The target is vacuolar sorting protein 39 (VPS39) from Arabidopsis thaliana.

Here is its sequence: PARIDAVESYGSKLFAGCYDGSLRIYSPPESSASDPSELHQETYVLEKTVAGFSKKPIVAMEVLASRELLLSLSESIAFHGLPNLETVAVITKAKGANAYSWDDRRGFLCFSRQKRVCVFKHDGGGGFVEVRDYGVPDTVKSISWCGENICLGIKKEYVILNTANGTLSEVFPSGRVAPPLVISLPSGELILGKENIGVFVDQNGKLLQTERICWSEAPTSIVIQNPYAIALLPRRVEVRLLRSPYPLIQTIVLQNIRRLVKSNNAV

And here is our starting antibody Fv, with VH and VL each numbered sequentially: VH: QITLKESGPTLVKPTQTLTLTCTVSGFSLSSYYVHWIRQPPGKALEWLGVIWSGDSTRYNAAFMSRLTITKDNSKNQVVLTMNNMDPVDTATYYCARDYYDWSGTYYYFDYWGQGTLVTVSS VL: DIQMTQSPSSLSASVGDRVTITCKASQDIDNYVAWYQQKPGKAPKLLIYDASNLETGVPDRFSGSGYGTDFTFTISSLQPEDIATYFCQQYDNLPLTFGQGTKLEIK

Backbone model:
């Protein structure tokens, strides 16, 4: 009965990061087809539980398939080799990190902790090397790579951190009630949350278009599963097409989903 | 040659508004944070606020109701305006540049102005 | 706000002496501490950043150490030109805050 806070898939397997810090691995049943009593759903079977995978709840996970690594966010950020889950790295400086963004093409990790933004690079030799450490004037609430720079949602505004020289450029104010939310599109462009509205900007923070994606309430989380945007709202999940006029495709009523994760949002 | 120099009045009467100008040289205000910090006689330095390269500001909550920091990149100037001055605001006022290297800005100060003493008395 | 408590408030020492000044933070600030030297009538000068890294051009008789809440600044062999007030600064959180300073004098 462990609560699941993060879900991710790897090949045919499903990884579940739990509130108690355990990692649970599920696989599909090996049976093939058919069976007259098969009115029960085909469910994944618990294959393995890794107790003590993390000291704190696993709140996010990401499979980095091209590198055969599992990234997890809990008390800190850790990388484990796949498929055997051997520890590859623990980013000690990420203790207390509240958000991260991974740039798979370059092998760069950025994360926020209070008023710091740190950048690490996968060195190819099984480790991670600190590249940069930046101070920012307020607590970072949301973070995403935008090209080679970093877009941050801080206190009441969105800014772009220039990673080459550490300067911040203002984009625009965020909403007054909902916390800032930065979402990266597959194109490398961004959606920036402003209450219940998602504003589209390019990698320099310039407005891409005047049309906005509008949710029925301010989302707490958004996952892009092209061609869909999937938003977690206080009482439901809304699925909208990422094409103007961004029509609502589906609404799913919730019973205590705490956070969207990529694998959890397959619709 | 990176320099910062504070200028403005040295005597202000209670309730008046103080305006100080920090003139910078050797670096671009579009790229660096500039802070205002003051030191009352015999007391610790007090951080007042910062202006970002993108003109956004952050102020120490103790002063934010009466404090404004602005800049003019073309004039290389950062301006501190502080309303409703009181004798307790007597201090040496400094502007300072946030440290920078290729890894970013870290909120400690590699260059300071010489400071200007502002006395608030009737 | 993070309080930086510096001690001692003043110190007298002879040329050649080892001088030690401490700062204590009211909460864990990792290594986000800088140390400054301020001579009378002059602007502060950065000596140490990130608790232990020596700023370029600063003599190696100056050093710093510490992590978490307790930080130490040391002059290994005091020189006459080291007469100044020394203070620490935290930069883990805004507002930035400073120690009250240690006035160093030669006996």
């Amino acid at each position: 009965p462990a609560r699941i806070d993060a879900v991710e898939s790897y090949g045919s397997k499903l990884f579940a990061g739990c509130y108690d810090g355990s990692l649970r691995i599920y696989s599909p049943p090996e049976s093939s087809a058919s069976d007259p009593s098969e009115l029960h759903q085909e469910t994944y079977v618990l294959e393995k539980t890794v107790a003590g995978f993390s000291k704190k709840p696993i709140v996010a996970m990401e499979v980095l398939a091209s590198r055969e690594l599992l990234l997890s966010l809990s008390e800190s950020i850790a990388f484990h080799g796949l498929p055997n889950l051997e520890t590859v790295a623990v980013i000690t400086k990420a203790k207390g990190a509240n958000a991260y963004s991974w740039d798979d093409r370059r092998g760069f990790l950025c994360f926020s902790r209070q008023k710091r933004v740190c950048v690490f690079k996968h060195d190819g030799g099984g480790g991670f090397v600190e590249v940069r450490d930046y101070g920012v004037p307020d607590t970072v609430k949301s973070i995403s790579w935008c090209g080679e720079n970093i877009c941050l949602g801080i206190k009441k505004e969105y800014v772009i951190l220039n990673t080459a020289n550490g300067t911040l450029s203002e984009v625009f104010p965020s909403g007054r009630v909902a916390p800032p939310l930065v979402i990266s599109l597959p194109s490398g462009e961004l959606i920036l949350g402003k209450e219940n509205i998602g504003v589209f900007v390019d990698q320099n923070g310039k407005l891409l278009q005047t049309e906005r994606i509008c949710w029925s309430e301010a989302p707490t989380s958004i996952v892009i599963q092209n061609p869909y945007a999937i938003a977690l709202l206080p009482r439901r999940v809304e699925v909208r097409l990422l094409r103007s006029p961004y029509p609502l495709i589906q609404t799913i009523v919730l019973q205590n989903i705490r956070r969207l994760v990529k694998s959890n949002n397959a619709v | 040659q990176i320099t910062l120099k504070e200028s403005g009045p040295t005597l202000v009467k209670p309730t008046q508004t103080l305006t100080l100008t920090c003139t910078v040289s050797g670096f671009s205000l579009s790229s660096y944070y500039v802070h205002w910090i003051r030191q009352p006689p015999g007391k610790a330095l007090e951080w007042l606020g910062v202006i970002w390269s993108g003109d956004s500001t952050r102020y120490n909550a103790a002063f934010m109701s009466r404090l404004t920091i602005t800049k003019d990149n073309s004039k290389n100037q950062v301006v501190l305006t502080m309303n409703n001055m009181d004798p307790v605001d007597t201090a040496t006022y400094y502007c300072a540049r946030d440290y920078y290297d290729w890894s970013g800005t870290y909120y400690y100060f590699d260059y300071w102005g010489q400071g200007t003493l502002v006395t608030v008395s009737s | 706000d993070i309080q930086m408590t510096q001690s001692p408030s003043s110190l007298s020492a002879s040329v050649g002496d080892r001088v030690t000044i401490t700062c204590k933070a009211s909460q864990d600030i990792d290594n986000y501490v800088a140390w400054y030297q301020q001579k009378p009538g002059k602007a502060p000068k950065l000596l140490i950043y990130d608790a232990s890294n020596l700023e370029t051009g600063v003599p190696d008789r100056f050093s710093g150490s510490g992590y978490g809440t307790d930080f130490t600044f040391t002059i290994s062999s005091l020189q006459p030109e080291d007469i100044a007030t020394y203070f620490c600064q935290q930069y883990d959180n805004l507002p930035l805050t400073f120690g009250q300073g240690t006035k160093l004098e030669i006996k």

Every structure and binding effect that follows is predicted by computation, and nothing comes from experimental measurement.

## Design 1: Two phenylalanines

We begin in VH, with phenylalanine in place of both Tyr33 and Ser53. The starting antibody has no reliable pose, so we cannot say what either residue touches.

Predicted binding stays just as poor. There is still no trustworthy interface to interpret, and we keep the starting sequence.

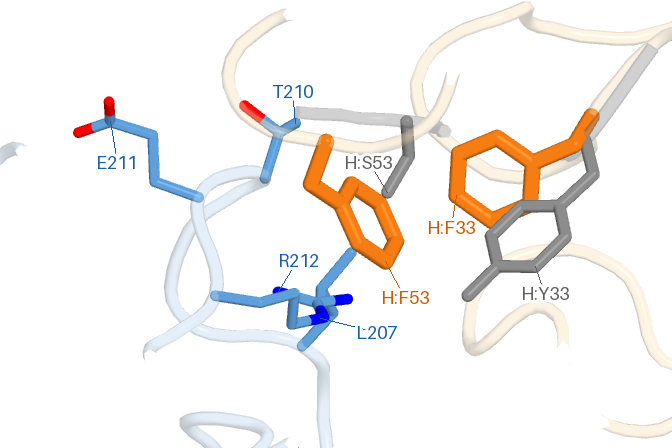
Phenylalanines (orange) replace VH Tyr33 and Ser53 (gray, from the old binder overlaid on the new pose), with target Leu207, Thr210, Glu211 and Arg212 in blue. Only one of the repeated predictions is pictured each time, with dashes for its possible hydrogen bonds; some don't hold up in repeat predictions, and the text doesn't count them.

## Design 2: Across the VH loops

Now take aspartate in place of VH Ser31, glycine in place of VH Asp55, and proline in place of VH Ser103, again with no known contacts to guide us.

Predicted affinity rises sharply. VH Pro103 rests against target Phe172, Lys194 and Val199, VH Gly55 grazes target Ser216, and VH Asp31 finds no lasting partner. Proline may stiffen CDR-H3 while offering its ring to a nonpolar patch, though we cannot separate the three replacements. Together they give us the best design so far.

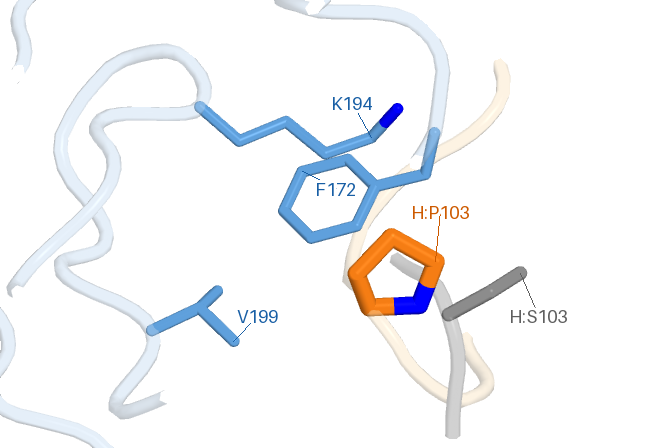
Proline replaces VH Ser103 beside target Phe172, Lys194 and Val199, with the old binder overlaid.

## Design 3: Leucine in CDR-H3

Next comes serine in place of VH Asp31, which has no steady contact, and leucine in place of VH Thr105, which brushes target Lys194 and Glu195.

Predicted affinity hardly moves. The serine is also unengaged, the leucine only skims target Lys194, and VH Tyr100 leaves target Ile197. The extra hydrocarbon apparently finds little to cover, and neither replacement stays.

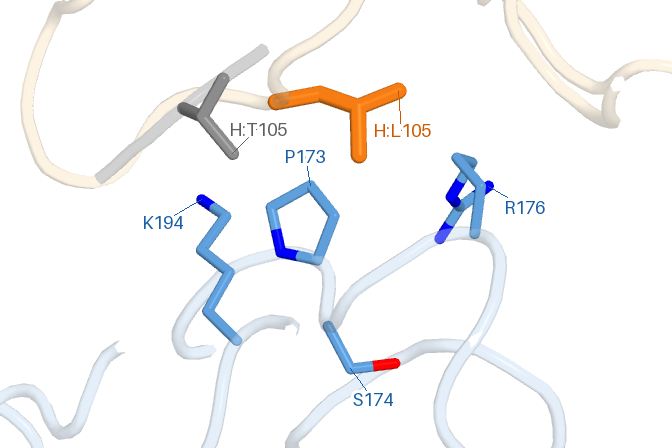
Leucine replaces VH Thr105, shown with target Pro173, Ser174, Arg176 and Lys194.

## Design 4: Redistributing aromatic rings

Here we have leucine in place of VH Trp102, tyrosine in place of the lightly engaged VH Thr105, and glutamine in place of VL Tyr32. The tryptophan covers target Phe172, Val199 and Leu207, while VL Tyr32 leans on target Arg176.

The modelled interface deteriorates badly, leaving no dependable pose. Losing broad rings against a hydrophobic patch and an arginine is a plausible cause, but we cannot blame either alone.

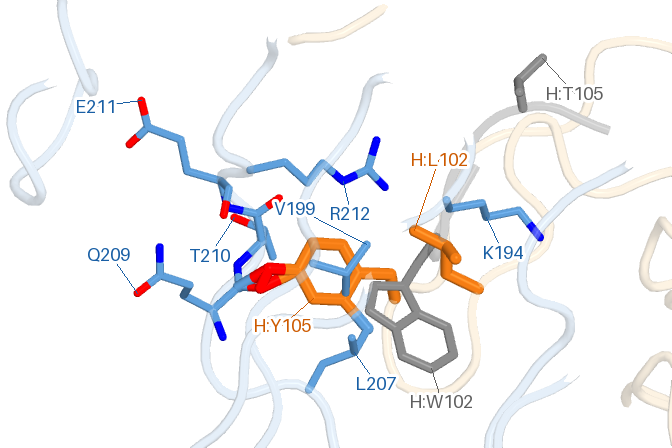
Leucine replaces VH Trp102 and tyrosine replaces VH Thr105, shown with target Lys194, Val199, Leu207 and Arg212.

## Design 5: Charge and bulk

Consider lysine in place of VH Trp52, tryptophan in place of VH Pro103, and glutamate in place of VH Thr105. Trp52 spans target Val177, Glu195, Asn196 and Ala218. The proline sits on the target's Phe172 patch, and the threonine makes only glancing contact.

Predicted affinity is far lower, and the antibody cannot be placed with confidence. Lysine may be a poor substitute for a flat aromatic surface, and tryptophan may not fit where the compact proline does.

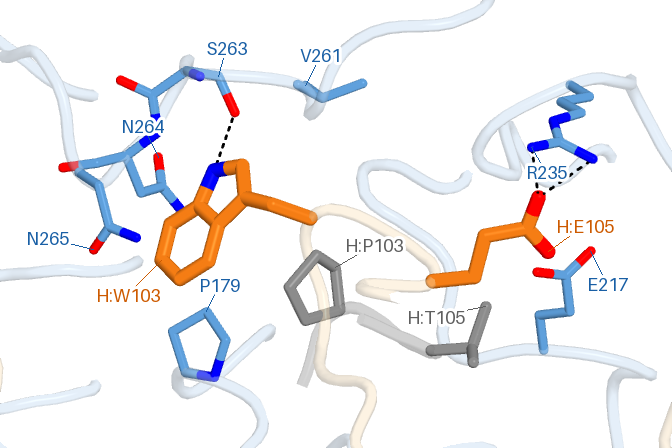
Tryptophan replaces VH Pro103 and glutamate replaces VH Thr105 in an overlay showing target Pro179, Glu217, Arg235 and Val261.

## Design 6: Tyrosine at VH 105

We return to serine in place of the unengaged VH Asp31, now with tyrosine in place of VH Thr105, which grazes target Lys194 and Glu195.

This pair is predicted to impair binding slightly. The new ring reaches target Ile197, but VH Tyr100 loses that same contact, and VL Asn93 loses its hydrogen bond to target Lys156. Only position 105 differs from design 3, so the tyrosine probably displaces more than it adds. We stay with design 2.

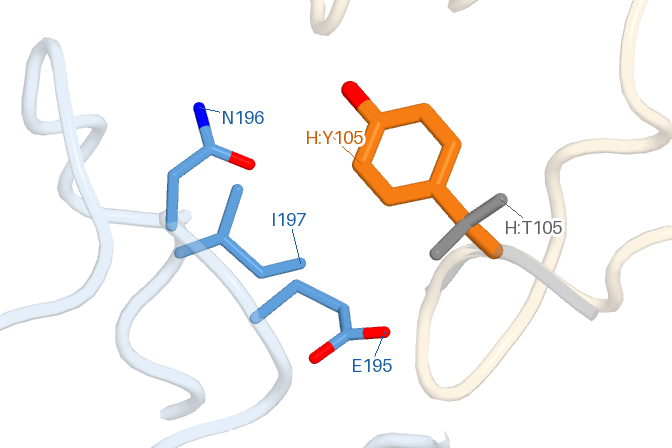
Tyrosine replaces VH Thr105, shown with target Glu195, Asn196 and Ile197.

## Design 7: Valine and glutamate

Again we put serine in place of VH Asp31, this time with valine in place of VH Thr105 and glutamate in place of VH Tyr106. Of the old residues, only the threonine keeps even light contact with the target.

The modelled interface improves. VH Val105 meets target Ile197, and VH Glu106 forms a salt bridge with target Lys194. Target Arg212 trades its contacts with VH Tyr100 for a hydrogen bond to the backbone of VH Asp101, while VH Pro103 slips off target Val199.

A compact nonpolar group and a complementary charge could each help. All three replacements enter the best design so far.

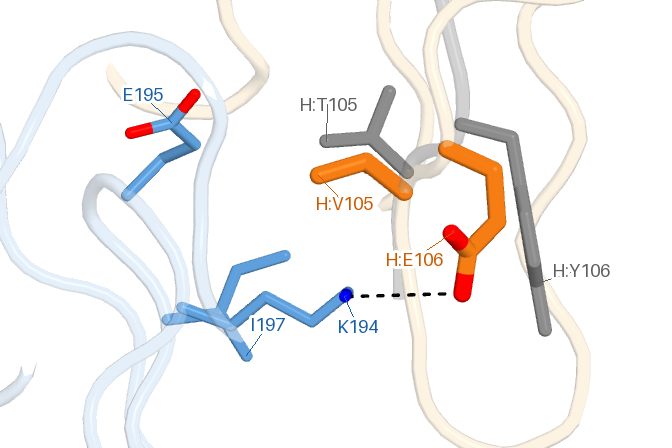
Valine replaces VH Thr105 and glutamate replaces VH Tyr106, near target Lys194, Glu195 and Ile197.

## Design 8: Four loops at once

VH receives leucine in place of Ser30, glutamine in place of Gly54, and aspartate in place of Tyr107, while VL receives tyrosine in place of Leu94. The serine brushes target Cys214, and the glycine skims target Asn196 and Cys214 through Ser216. VH Tyr107 lies against target Arg176 and Glu195, hydrogen bonding to the latter, and VL Leu94 touches target Val177.

Predicted affinity falls steeply, and no credible pose remains. Aspartate might repel target Glu195, and glutamine might crowd the glycine's space, but neither effect is isolated.

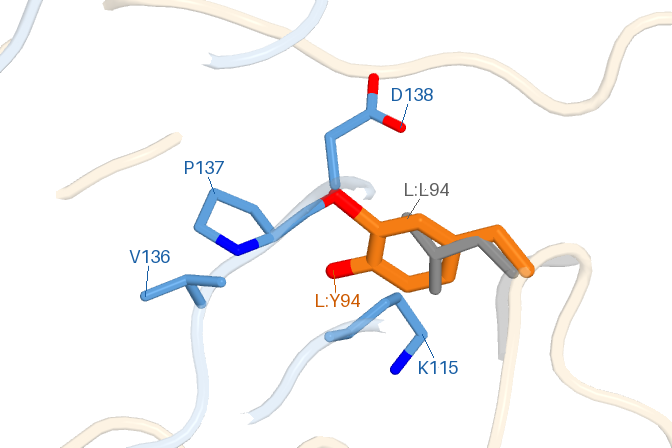
Tyrosine replaces VL Leu94 in an overlay showing target Lys115, Val136, Pro137 and Asp138.

## Design 9: Exchanging rings

In VH, take threonine in place of Ser53, tyrosine in place of Trp102, and glutamine in place of Pro103. Add tryptophan in place of VL Tyr32. The serine hydrogen bonds to target Asn196, the CDR-H3 pair contacts target Phe172, Lys194, Leu207 and Arg212, and VL Tyr32 covers target Pro173 and Arg176.

Predicted affinity is about the same. VH Thr53 and VL Trp32 inherit their predecessors' contacts. VH Tyr102 meets target Leu207 and Thr210, while VH Gln103 touches target Phe172 and bonds through its backbone to target Lys194. Elsewhere, VH Tyr33 gains target Ile197 and VH Tyr100 regains target Arg212, but VL Asp92 loses its salt bridge to target Arg176. Gains and losses seem to cancel, and design 7 stands.

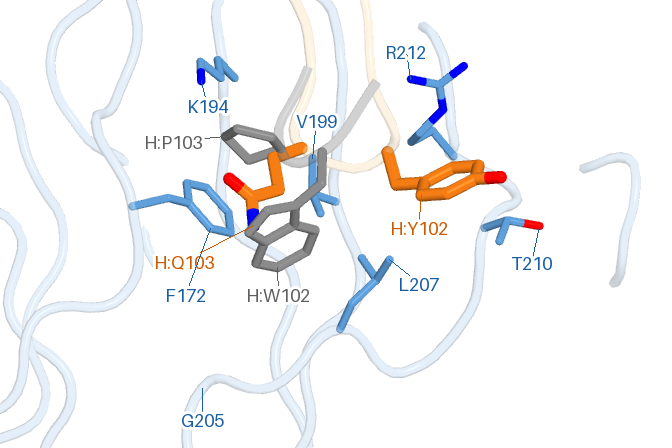
Tyrosine replaces VH Trp102 and glutamine replaces VH Pro103, among target Phe172, Lys194, Leu207 and Thr210.

## Design 10: Moving the acids

VH now gets threonine in place of Ser53 and tyrosine in place of Glu106. VL gets glutamine in place of Glu55 and aspartate in place of Asn93. The serine hydrogen bonds to target Asn196, and the asparagine to target Lys156. VH Glu106 pairs with target Lys194, whereas VL Glu55 has no steady partner.

Predicted affinity is slightly higher. VL Asp93 forms a salt bridge with target Lys156, VH Thr53 keeps the serine's bond, and neither VH Tyr106 nor VL Gln55 engages. VH Trp102 extends onto target Val199 and Thr210, and target Arg212 switches from the backbone of VH Asp101 to that of VH Ser31.

The new charge pair and added packing may just outweigh the lost bridge. We carry all four replacements forward.

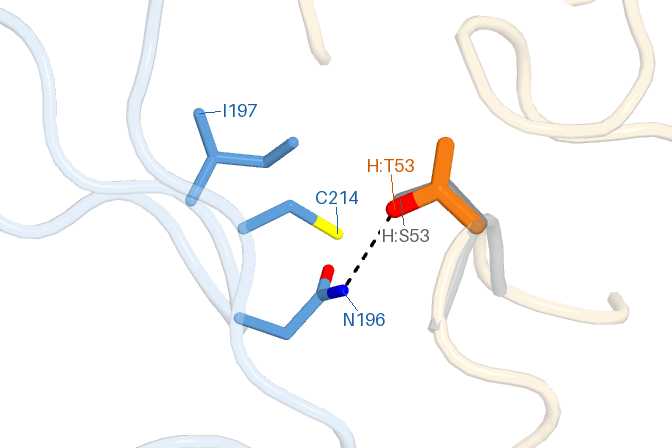
Threonine replaces VH Ser53, shown with target Asn196, Ile197 and Cys214.

## Design 11: Small polar residues

What about asparagine in place of VH Ser31 and serine in place of VH Thr53? The old residues hydrogen bond to target Arg212 and Asn196, respectively.

The modelled interface is essentially unchanged, and both bonds survive. That is probably because position 31 uses its backbone, while serine and threonine offer similar chemistry. Neither replacement is kept.

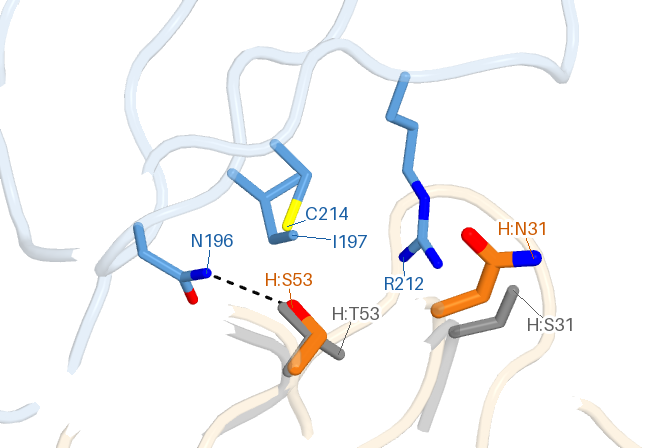
Asparagine replaces VH Ser31 and serine replaces VH Thr53, near target Asn196 and Arg212.

## Design 12: CDR-H2 and a VL acid

We put histidine in place of VH Trp52, threonine in place of VH Gly54, and asparagine in place of VL Asp30. The tryptophan covers the target's Val177 patch, the glycine skims target Asn196 and Cys214 through Ser216, and the aspartate sits near the like-charged target Glu157.

This combination is predicted to impair binding severely, with no reliable pose. Any relief of repulsion is presumably overwhelmed by the smaller ring, crowding at the glycine's position, or both.

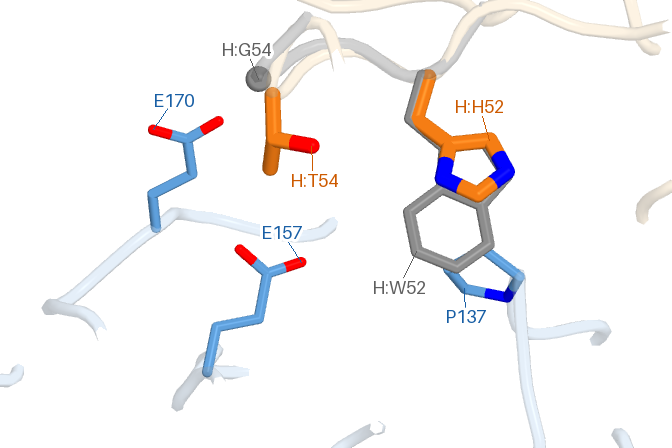
Histidine replaces VH Trp52 and threonine replaces VH Gly54 in an overlay showing target Pro137, Glu157 and Glu170.

## Design 13: Branched chains and an arginine

Now comes leucine in place of VH Gly54, isoleucine in place of VH Ser56, and arginine in place of VL Tyr32. The glycine grazes target Ser216, whose backbone hydrogen bonds with VH Ser56. The tyrosine bonds to target Glu157 and rests on target Pro173 and Arg176.

Predicted affinity falls a long way, and the pose becomes uncertain. Bulk may obstruct CDR-H2, isoleucine lacks the serine's hydroxyl, and arginine could repel target Arg176.

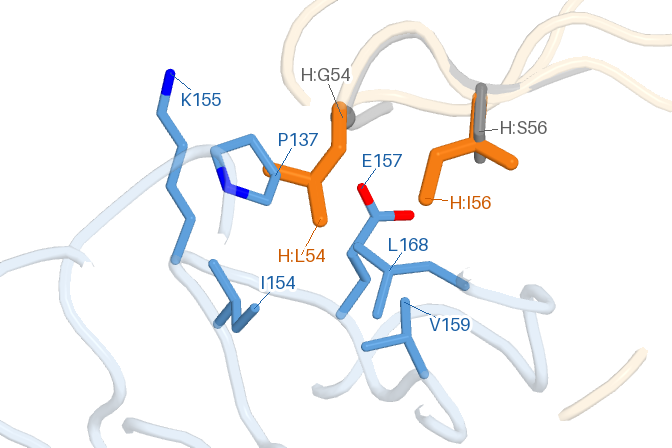
Leucine replaces VH Gly54 and isoleucine replaces VH Ser56 in an overlay showing target Ile154, Lys155, Glu157 and Val159.

## Design 14: A longer acid

We repeat asparagine in place of VH Ser31 and serine in place of VH Thr53, the partners of target Arg212 and Asn196, and add glutamate in place of the unengaged VH Asp101.

Predicted affinity holds roughly steady. Both bonds persist, and VH Ser56 shifts its hydrogen bond from the backbone of target Ser216 to target Glu217. The glutamate finds no partner, which likely explains why its length matters little. These replacements are left behind.

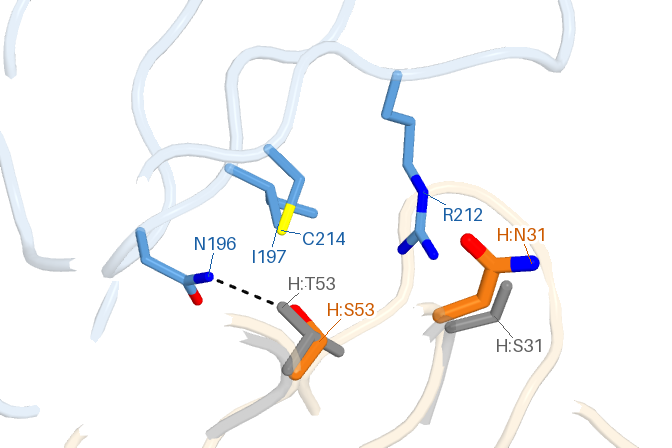
Asparagine replaces VH Ser31 and serine replaces VH Thr53, shown with target Asn196, Ile197, Arg212 and Cys214.

## What VPS39 asks of a binder

Our best overall is design 10, with a confidently modelled interface and far higher predicted affinity than the start. It carries VH Thr53, Gly55, Pro103 and Val105, plus VL Gln55 and Asp93.

Here is its sequence: VH: QITLKESGPTLVKPTQTLTLTCTVSGFSLSSYYVHWIRQPPGKALEWLGVIWTGGSTRYNAAFMSRLTITKDNSKNQVVLTMNNMDPVDTATYYCARDYYDWPGVYYYFDYWGQGTLVTVSS VL: DIQMTQSPSSLSASVGDRVTITCKASQDIDNYVAWYQQKPGKAPKLLIYDASNLQTGVPDRFSGSGYGTDFTFTISSLQPEDIATYFCQQYDDLPLTFGQGTKLEIK

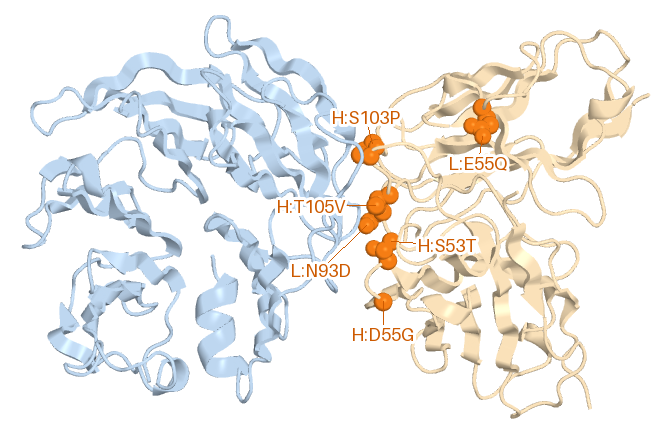
The whole complex has the target in pale blue and the antibody in pale orange, with side chains that differ from the start as orange spheres.

The predictions favor an aromatic ring at VH 102 on the hydrophobic patch around target Phe172, Val199 and Leu207, supported by compact VH Pro103 and Val105. They also favor keeping VH Trp52 against target Val177, VH Tyr107 against target Glu195, and an aromatic VL 32 against target Pro173 and Arg176.

Around those rings, they favor small hydroxyl residues at VH 53 and 56, facing target Asn196 and Ser216, and acids at VL 92 and 93, facing target Arg176 and Lys156. VH 31 is more forgiving.

They argue against enlarging VH Gly54 or trading the central aromatics for smaller or charged residues. Those replacements always come in company here, so their individual costs remain an inference.